# Editing an antibody Fv against a HicB-like antitoxin

The target is a bacterial protein containing a HicB-like antitoxin domain.

Target sequence: MKDSARYIKIVEWNQEDQCFVGQCPGIIGPCCHGDNETEVYDELCRIVEEWLEIAKKENKKLPPPTIGKNIAKQLTKSA

Starting Fv, with each chain numbered sequentially: VH: EVQLQQSGAELVKPGASVKLSCTASGFDIIDHAMHWVKQRPEQGLEWIGRIVPRFGDTKYDPKFQGKATITADTSSNTAYLQLSSLTSEDTAVYYCARLYEDNYWGQGTTLTVSS VL: DIVLTQSQKFMSTSVGDRVSVTCKASQNIYNYLAWYQQKPGQSPKALIYSATNRYSGVPDRFTGSGSGTDFTLTISNVQSEDLAEYFCQQSDQLPFTFGGGTKLEIK

A model of the two together, with the target as the first chain:
Amino acid sequence: MKDSARYIKIVEWNQEDQCFVGQCPGIIGPCCHGDNETEVYDELCRIVEEWLEIAKKENKKLPPPTIGKNIAKQLTKSA
Amino acid sequence: EVQLQQSGAELVKPGASVKLSCTASGFDIIDHAMHWVKQRPEQGLEWIGRIVPRFGDTKYDPKFQGKATITADTSSNTAYLQLSSLTSEDTAVYYCARLYEDNYWGQGTTLTVSS
Amino acid sequence: DIVLTQSQKFMSTSVGDRVSVTCKASQNIYNYLAWYQQKPGQSPKALIYSATNRYSGVPDRFTGSGSGTDFTLTISNVQSEDLAEYFCQQSDQLPFTFGGGTKLEIK
Repeated sequence: MKDSARYIKIVEWNQEDQCFVGQCPGIIGPCCHGDNETEVYDELCRIVEEWLEIAKKENKKLPPPTIGKNIAKQLTKSA
Repeated sequence: EVQLQQSGAELVKPGASVKLSCTASGFDIIDHAMHWVKQRPEQGLEWIGRIVPRFGDTKYDPKFQGKATITADTSSNTAYLQLSSLTSEDTAVYYCARLYEDNYWGQGTTLTVSS
Repeated sequence: DIVLTQSQKFMSTSVGDRVSVTCKASQNIYNYLAWYQQKPGQSPKALIYSATNRYSGVPDRFTGSGSGTDFTLTISNVQSEDLAEYFCQQSDQLPFTFGGGTKLEIK
């Protein structure tokens, strides 16, 4: 399992920007965009993988995993 | 306090180009889409386009493609509208704005294109 | 492009009256509709976002209603300072478009 799989990636339509925006909480804020949702997700995955490779090369402690927090249920409850 | 301060009125000749500015205070433009709107009495309000300064991404109404160029400088917190090949049809008031839930308009810049 | 139609170009009323300005969209725009007030010589001022939500500092006599294709701005207890032009604007999709405006005159 890749380290990048431990971090929830978010791609959503940004109504203000009128495009999809990708971010990865705990790793990097808004960092990629576009009109094609799947392309933005692919780019986000590459950015997160690069970020983690740099962090390991610099012997930095990786951020806590964001998976397993029941995020989908929390979104449904607040909606 | 959020403000959008636009550059002063312009009187220009047909065929020239002009660059209008919009400087934001009270927020960083890197975080918000910045829009430009044209107003003429007989044609009302027309959306020109917007920039997402974080990404430098621009989108335009097809009517303004090739006429308008929108840029931003996040270090000066300023958005720009460049209009090229000016004609009398470009005589208007031009507004910069944030056009979402947080909604703010600049004071407008009057452009007059006259021979 | 999404066309916003304000069928009344001009409206006349008196202080204390109730008036409604309508806006019809050429397709479903959900609740992505804003209302603006523009007084002579001034830039537009936002009154309503998301069809029904009043901006801070806007008097509660201004009420937005509707969704989908039919939207209404209602001004209750009209005041003399409400003399202005009122526009709707959609933000569902680009290009953003504006209604043609409704000029409210106070007798």

All structures and binding outcomes here are computed predictions, with no affinity measurements behind them.

## CDR-H2 against target D17 and P30

The first step is heavy R54Y, replacing an arginine that rests against target P30. Predicted binding is improved, and this design becomes the template, the running best on which new edits are made. The pose shifts, and the tyrosine keeps the P30 contact while adding a hydrogen bond to its backbone, a likely source of the gain.

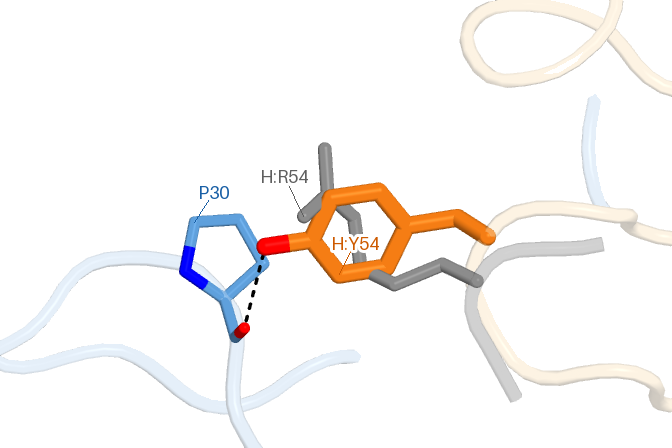
Heavy R54Y beside target P30, with the old side chain in gray, the new one in orange and the target's residues in blue. Dashes in these pictures mark polar contacts in a single prediction; the description keeps to bonds found in a majority of the models.

Heavy V52N changes a valine that packs against target D17. The design ranks far worse than the template. No reliable pose emerges, possibly because a polar amide is a poor substitute for compact, nonpolar packing.

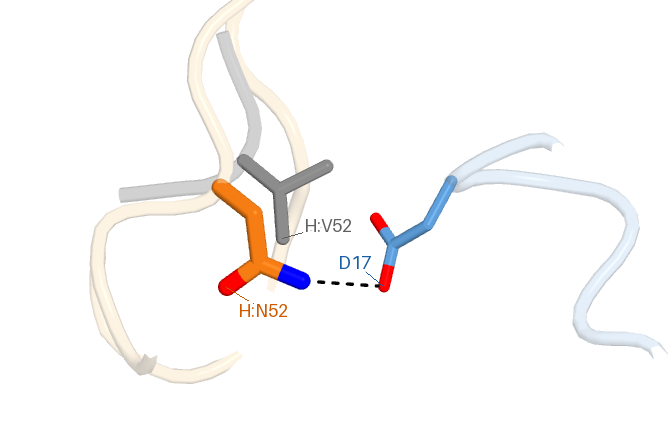
Heavy V52N with target D17.

Heavy R50K exchanges the arginine that hydrogen-bonds to the backbone of target D17. The modelled interaction gets weaker. Lysine keeps that bond and heavy H32 gains packing against target E16, but light D92 loses its backbone hydrogen bond to target Q15. The shorter side chain may satisfy D17 only by adjusting the fit elsewhere.

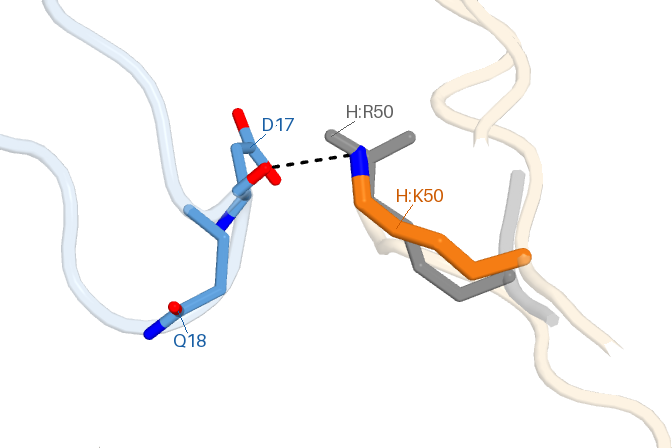
Heavy R50K with target D17 and Q18.

Heavy V52R returns to the valine lying against target D17. This edit is predicted to diminish binding sharply. The complex has no dependable pose, even though arginine could in principle pair with aspartate. As with asparagine, the likely problem is a larger, polar group where a small nonpolar one fits.

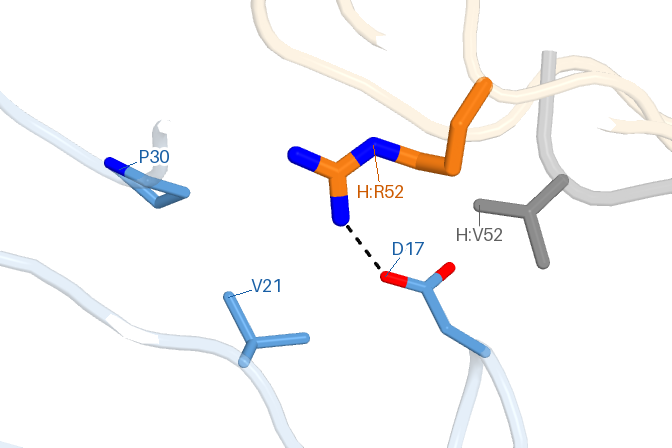
Heavy V52R with target D17, V21 and P30.

## Around target Q15 to Q18

Heavy Y100D replaces the CDR-H3 ring that lies against target Q15 and E16. Predicted binding is reduced. Aspartate still touches E16, but it gives up Q15 and brings two negative charges together, so lost packing and repulsion probably both contribute.

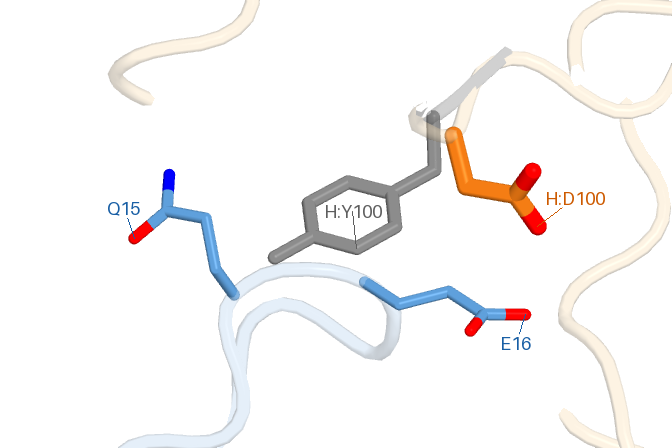
Heavy Y100D with target Q15 and E16.

Heavy R50P puts proline in place of the arginine bonded to the target D17 backbone. It is expected to hurt badly. The binder can no longer be placed with confidence. Proline cannot donate the hydrogen bond that arginine and lysine both make, and it may also distort the binder's backbone.

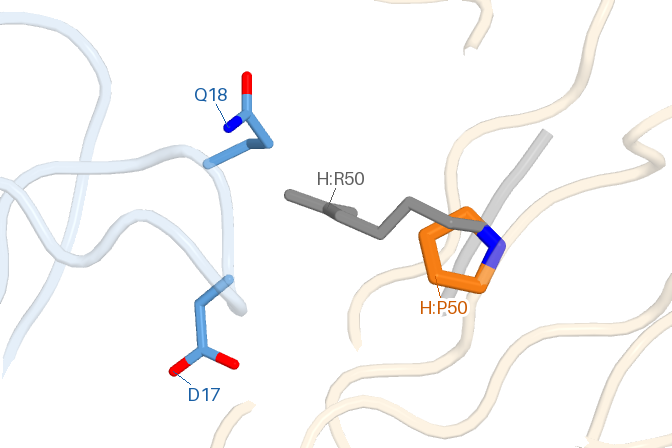
Heavy R50P with target D17 and Q18.

In CDR-L3, light F96L alters a ring packed against target Q18. The modelled interaction gets much weaker. Leucine only grazes target E16 and Q18, and the pose shifts. Heavy A33 loses its backbone hydrogen bond to E16, heavy Y100 its packing there, and light D92 its backbone bond to target Q15. The ring seems to position this target segment for both chains.

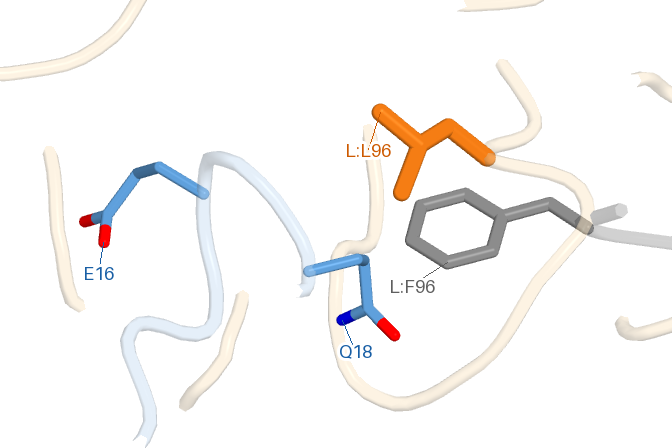
Light F96L with target E16 and Q18.

Heavy K59F replaces a lysine that forms a salt bridge with target D35 and a hydrogen bond to the target Q18 backbone. The result ranks worse. Phenylalanine finds no lasting contact, and heavy D57 loses its hydrogen bond to target H33. This site appears to need a charged donor, which the ring cannot supply.

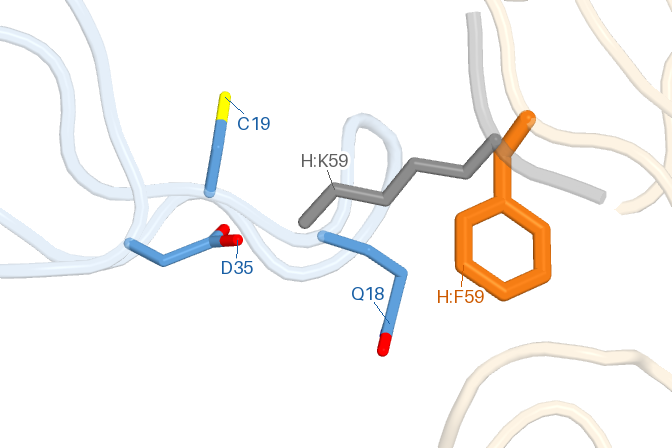
Heavy K59F with target Q18, C19 and D35.

Light Y32H changes the CDR-L1 tyrosine resting on target Q15. Predicted binding is essentially unchanged, and the template keeps tyrosine. Histidine makes only faint contact with Q15, suggesting that close packing here contributes little.

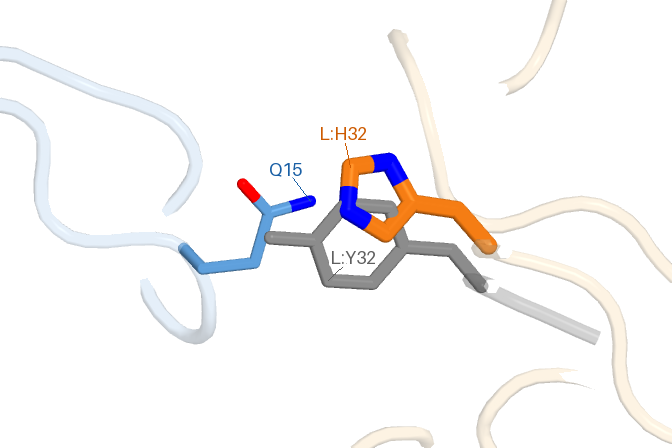
Light Y32H with target Q15.

## Packing at target P30, Q18 and E16

Heavy Y54I revisits the tyrosine that touches target P30 and bonds to its backbone. The design ranks far worse. No trustworthy pose is found. Isoleucine lacks the reach and polar tip of both tyrosine and the original arginine, so hydrophobicity alone seems insufficient.

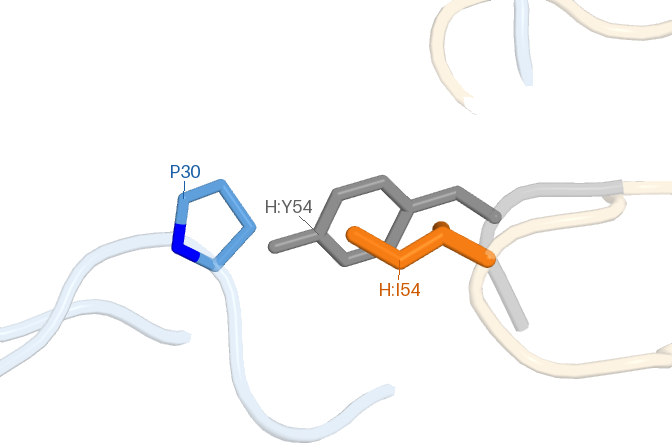
Heavy Y54I with target P30.

Light L94F swaps a leucine that meets target Q18 through packing and a backbone hydrogen bond. Predicted binding is greatly reduced. Phenylalanine still lies against Q18, but the hydrogen bond is gone, perhaps because the bulkier ring pushes the partners out of alignment.

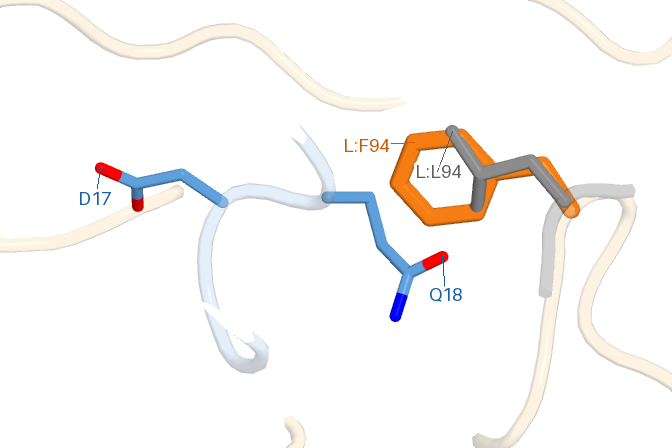
Light L94F with target D17 and Q18.

Heavy Y100F removes the hydroxyl from the ring against target Q15 and E16. This step is expected to hurt severely. The model settles on no convincing pose. The hydroxyl appears to matter, but it has no identified hydrogen bond to the target, so the contacts do not explain why.

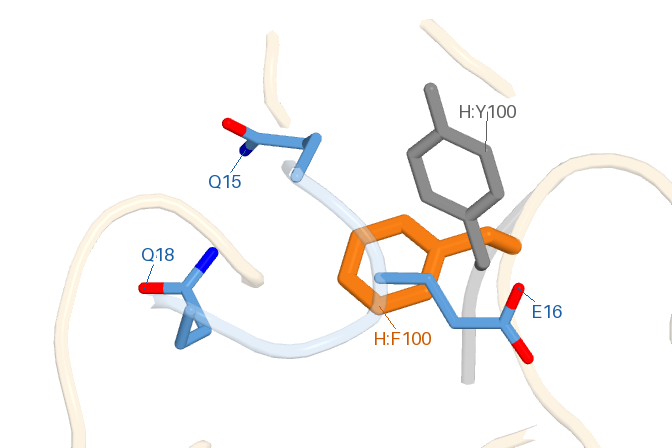
Heavy Y100F with target Q15, E16 and Q18.

## CDR-L2 and CDR-L3

Light Y55Q edits a CDR-L2 tyrosine with no persistent target contact. It is predicted to boost binding and is carried into the template. Glutamine makes no lasting contact either, although heavy H32 gains packing against target E16. The effect is presumably indirect, and that packing alone is no sure explanation, since it also appears with heavy R50K.

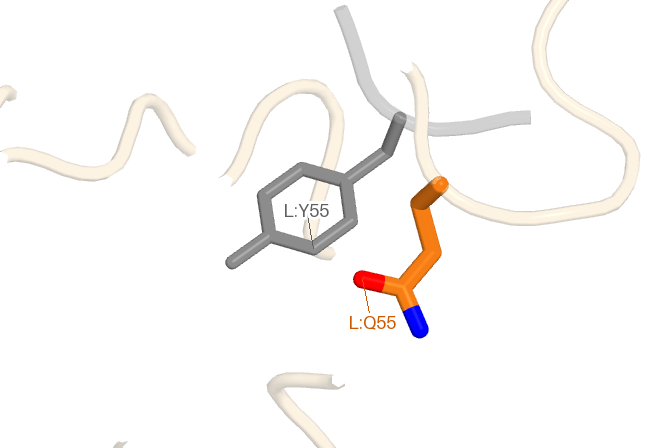
Light Y55Q, with no target residue near enough to be drawn.

Light Q93S shortens a CDR-L3 glutamine that only brushes target Q15 and Q18. The modelled interaction gets stronger, and serine joins the template. It just skims Q18, so the contacts offer no clear reason. A smaller residue might help its neighbours, light D92 and L94, settle against the target.

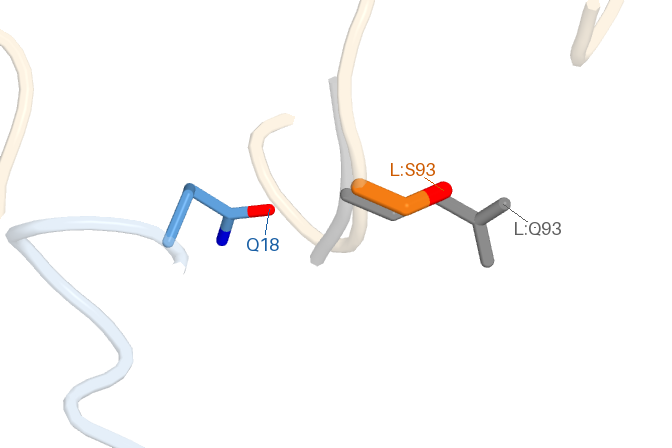
Light Q93S with target Q18.

## The target's strands and E16

Heavy F55Y adds a hydroxyl to the ring nestled against target V21, P30, C31, C32 and H33. The design ranks far worse than the template. Tyrosine retains only C32 and H33, and heavy Y54 loses its packing against P30. This largely nonpolar patch probably cannot accommodate the hydroxyl without displacing the ring.

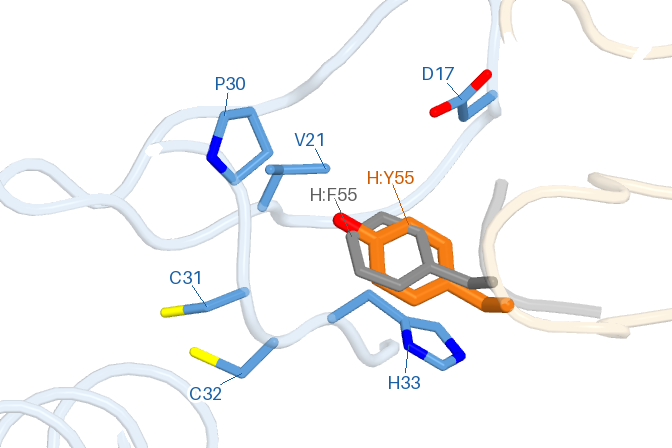
Heavy F55Y with target D17, V21 and P30 through H33.

Heavy F55L substitutes leucine for the same ring, which spans target V21 and P30 through H33. Predicted binding is reduced steeply. The binder's placement becomes uncertain. Leucine is nonpolar too, but likely lacks the broad, flat face needed to cover the patch.

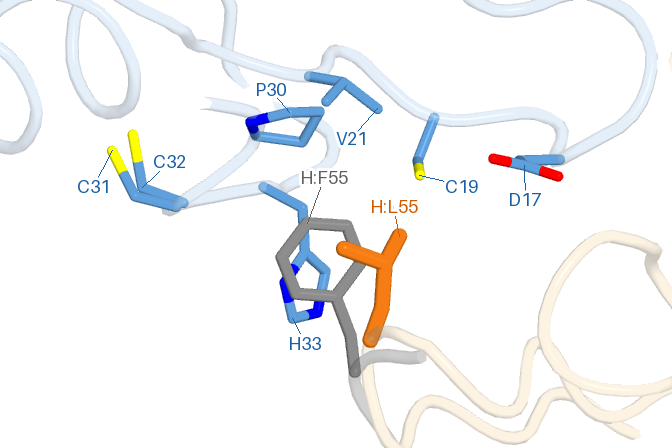
Heavy F55L with target D17, C19, V21 and P30 through H33.

Light L94V trims the leucine that packs against target Q18 and makes a backbone hydrogen bond to it. The modelled interaction gets far weaker. Valine preserves both contacts, while heavy H32 loses its packing against target E16, which hardly explains so large a drop. Taken with the phenylalanine result, this suggests that leucine's particular shape matters.

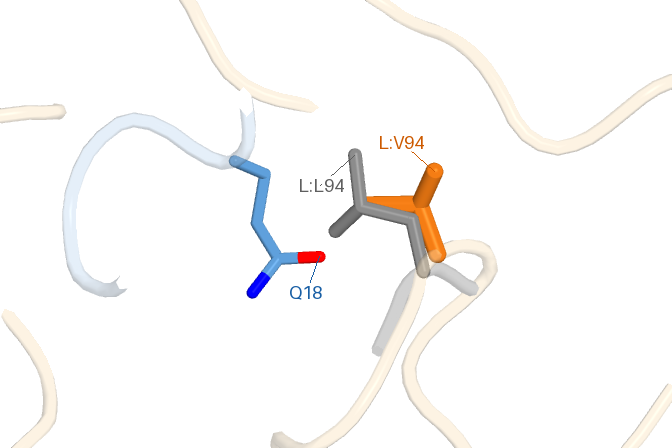
Light L94V with target Q18.

Heavy H32R replaces the CDR-H1 histidine that hydrogen-bonds to target E16 and rests against it. The edit is predicted to diminish binding greatly. Arginine keeps the packing and forms a salt bridge with E16, and light S91 gains a backbone hydrogen bond to target Q18. These contacts do not account for the result. Confining and desolvating a long, charged side chain may cost more than the bridge returns.

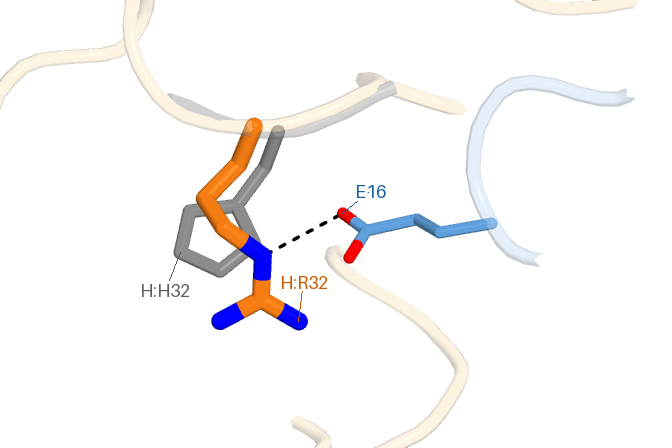
Heavy H32R with target E16.

## The whole interface

The best design carries heavy R54Y, light Y55Q and light Q93S. It ranks far better than the start, and its interface is predicted with confidence.

Final Fv: VH: EVQLQQSGAELVKPGASVKLSCTASGFDIIDHAMHWVKQRPEQGLEWIGRIVPYFGDTKYDPKFQGKATITADTSSNTAYLQLSSLTSEDTAVYYCARLYEDNYWGQGTTLTVSS VL: DIVLTQSQKFMSTSVGDRVSVTCKASQNIYNYLAWYQQKPGQSPKALIYSATNRQSGVPDRFTGSGSGTDFTLTISNVQSEDLAEYFCQQSDSLPFTFGGGTKLEIK

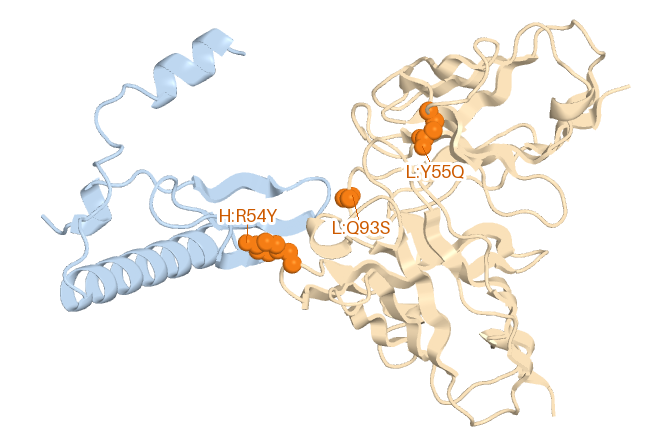
The final complex, with the target in pale blue, the binder in pale orange and side chains that differ from the start as orange spheres.

The predictions favor a binder that holds target Q15 to Q18 with both chains. On the heavy chain, that means histidine at 32 and tyrosine at 100 against target E16, with a compact valine at 52 and a hydrogen-bonding arginine at 50 against target D17. On the light chain, leucine at 94 and phenylalanine at 96 fit target Q18. Backbone hydrogen bonds involving heavy A33 and light S91, D92 and L94 complete this grip.

Alongside it, the predictions favor phenylalanine at heavy 55 on the patch around target V21 and C31, tyrosine at heavy 54 to reach the target P30 backbone, and lysine at heavy 59 for target D35, while heavy D57 bonds to target H33. The room for change lies mostly at the margins, where glutamine at light 55 and serine at light 93 are preferred and histidine at light 32 is tolerated.

The predictions argue against negative charge beside target E16, larger polar residues at heavy 52, proline at heavy 50 and isoleucine at heavy 54. They also disfavor seemingly conservative swaps at the central packing positions, where adding or removing one hydroxyl or resizing a hydrophobic side chain is costly. Even a new salt bridge is no guarantee of stronger predicted binding.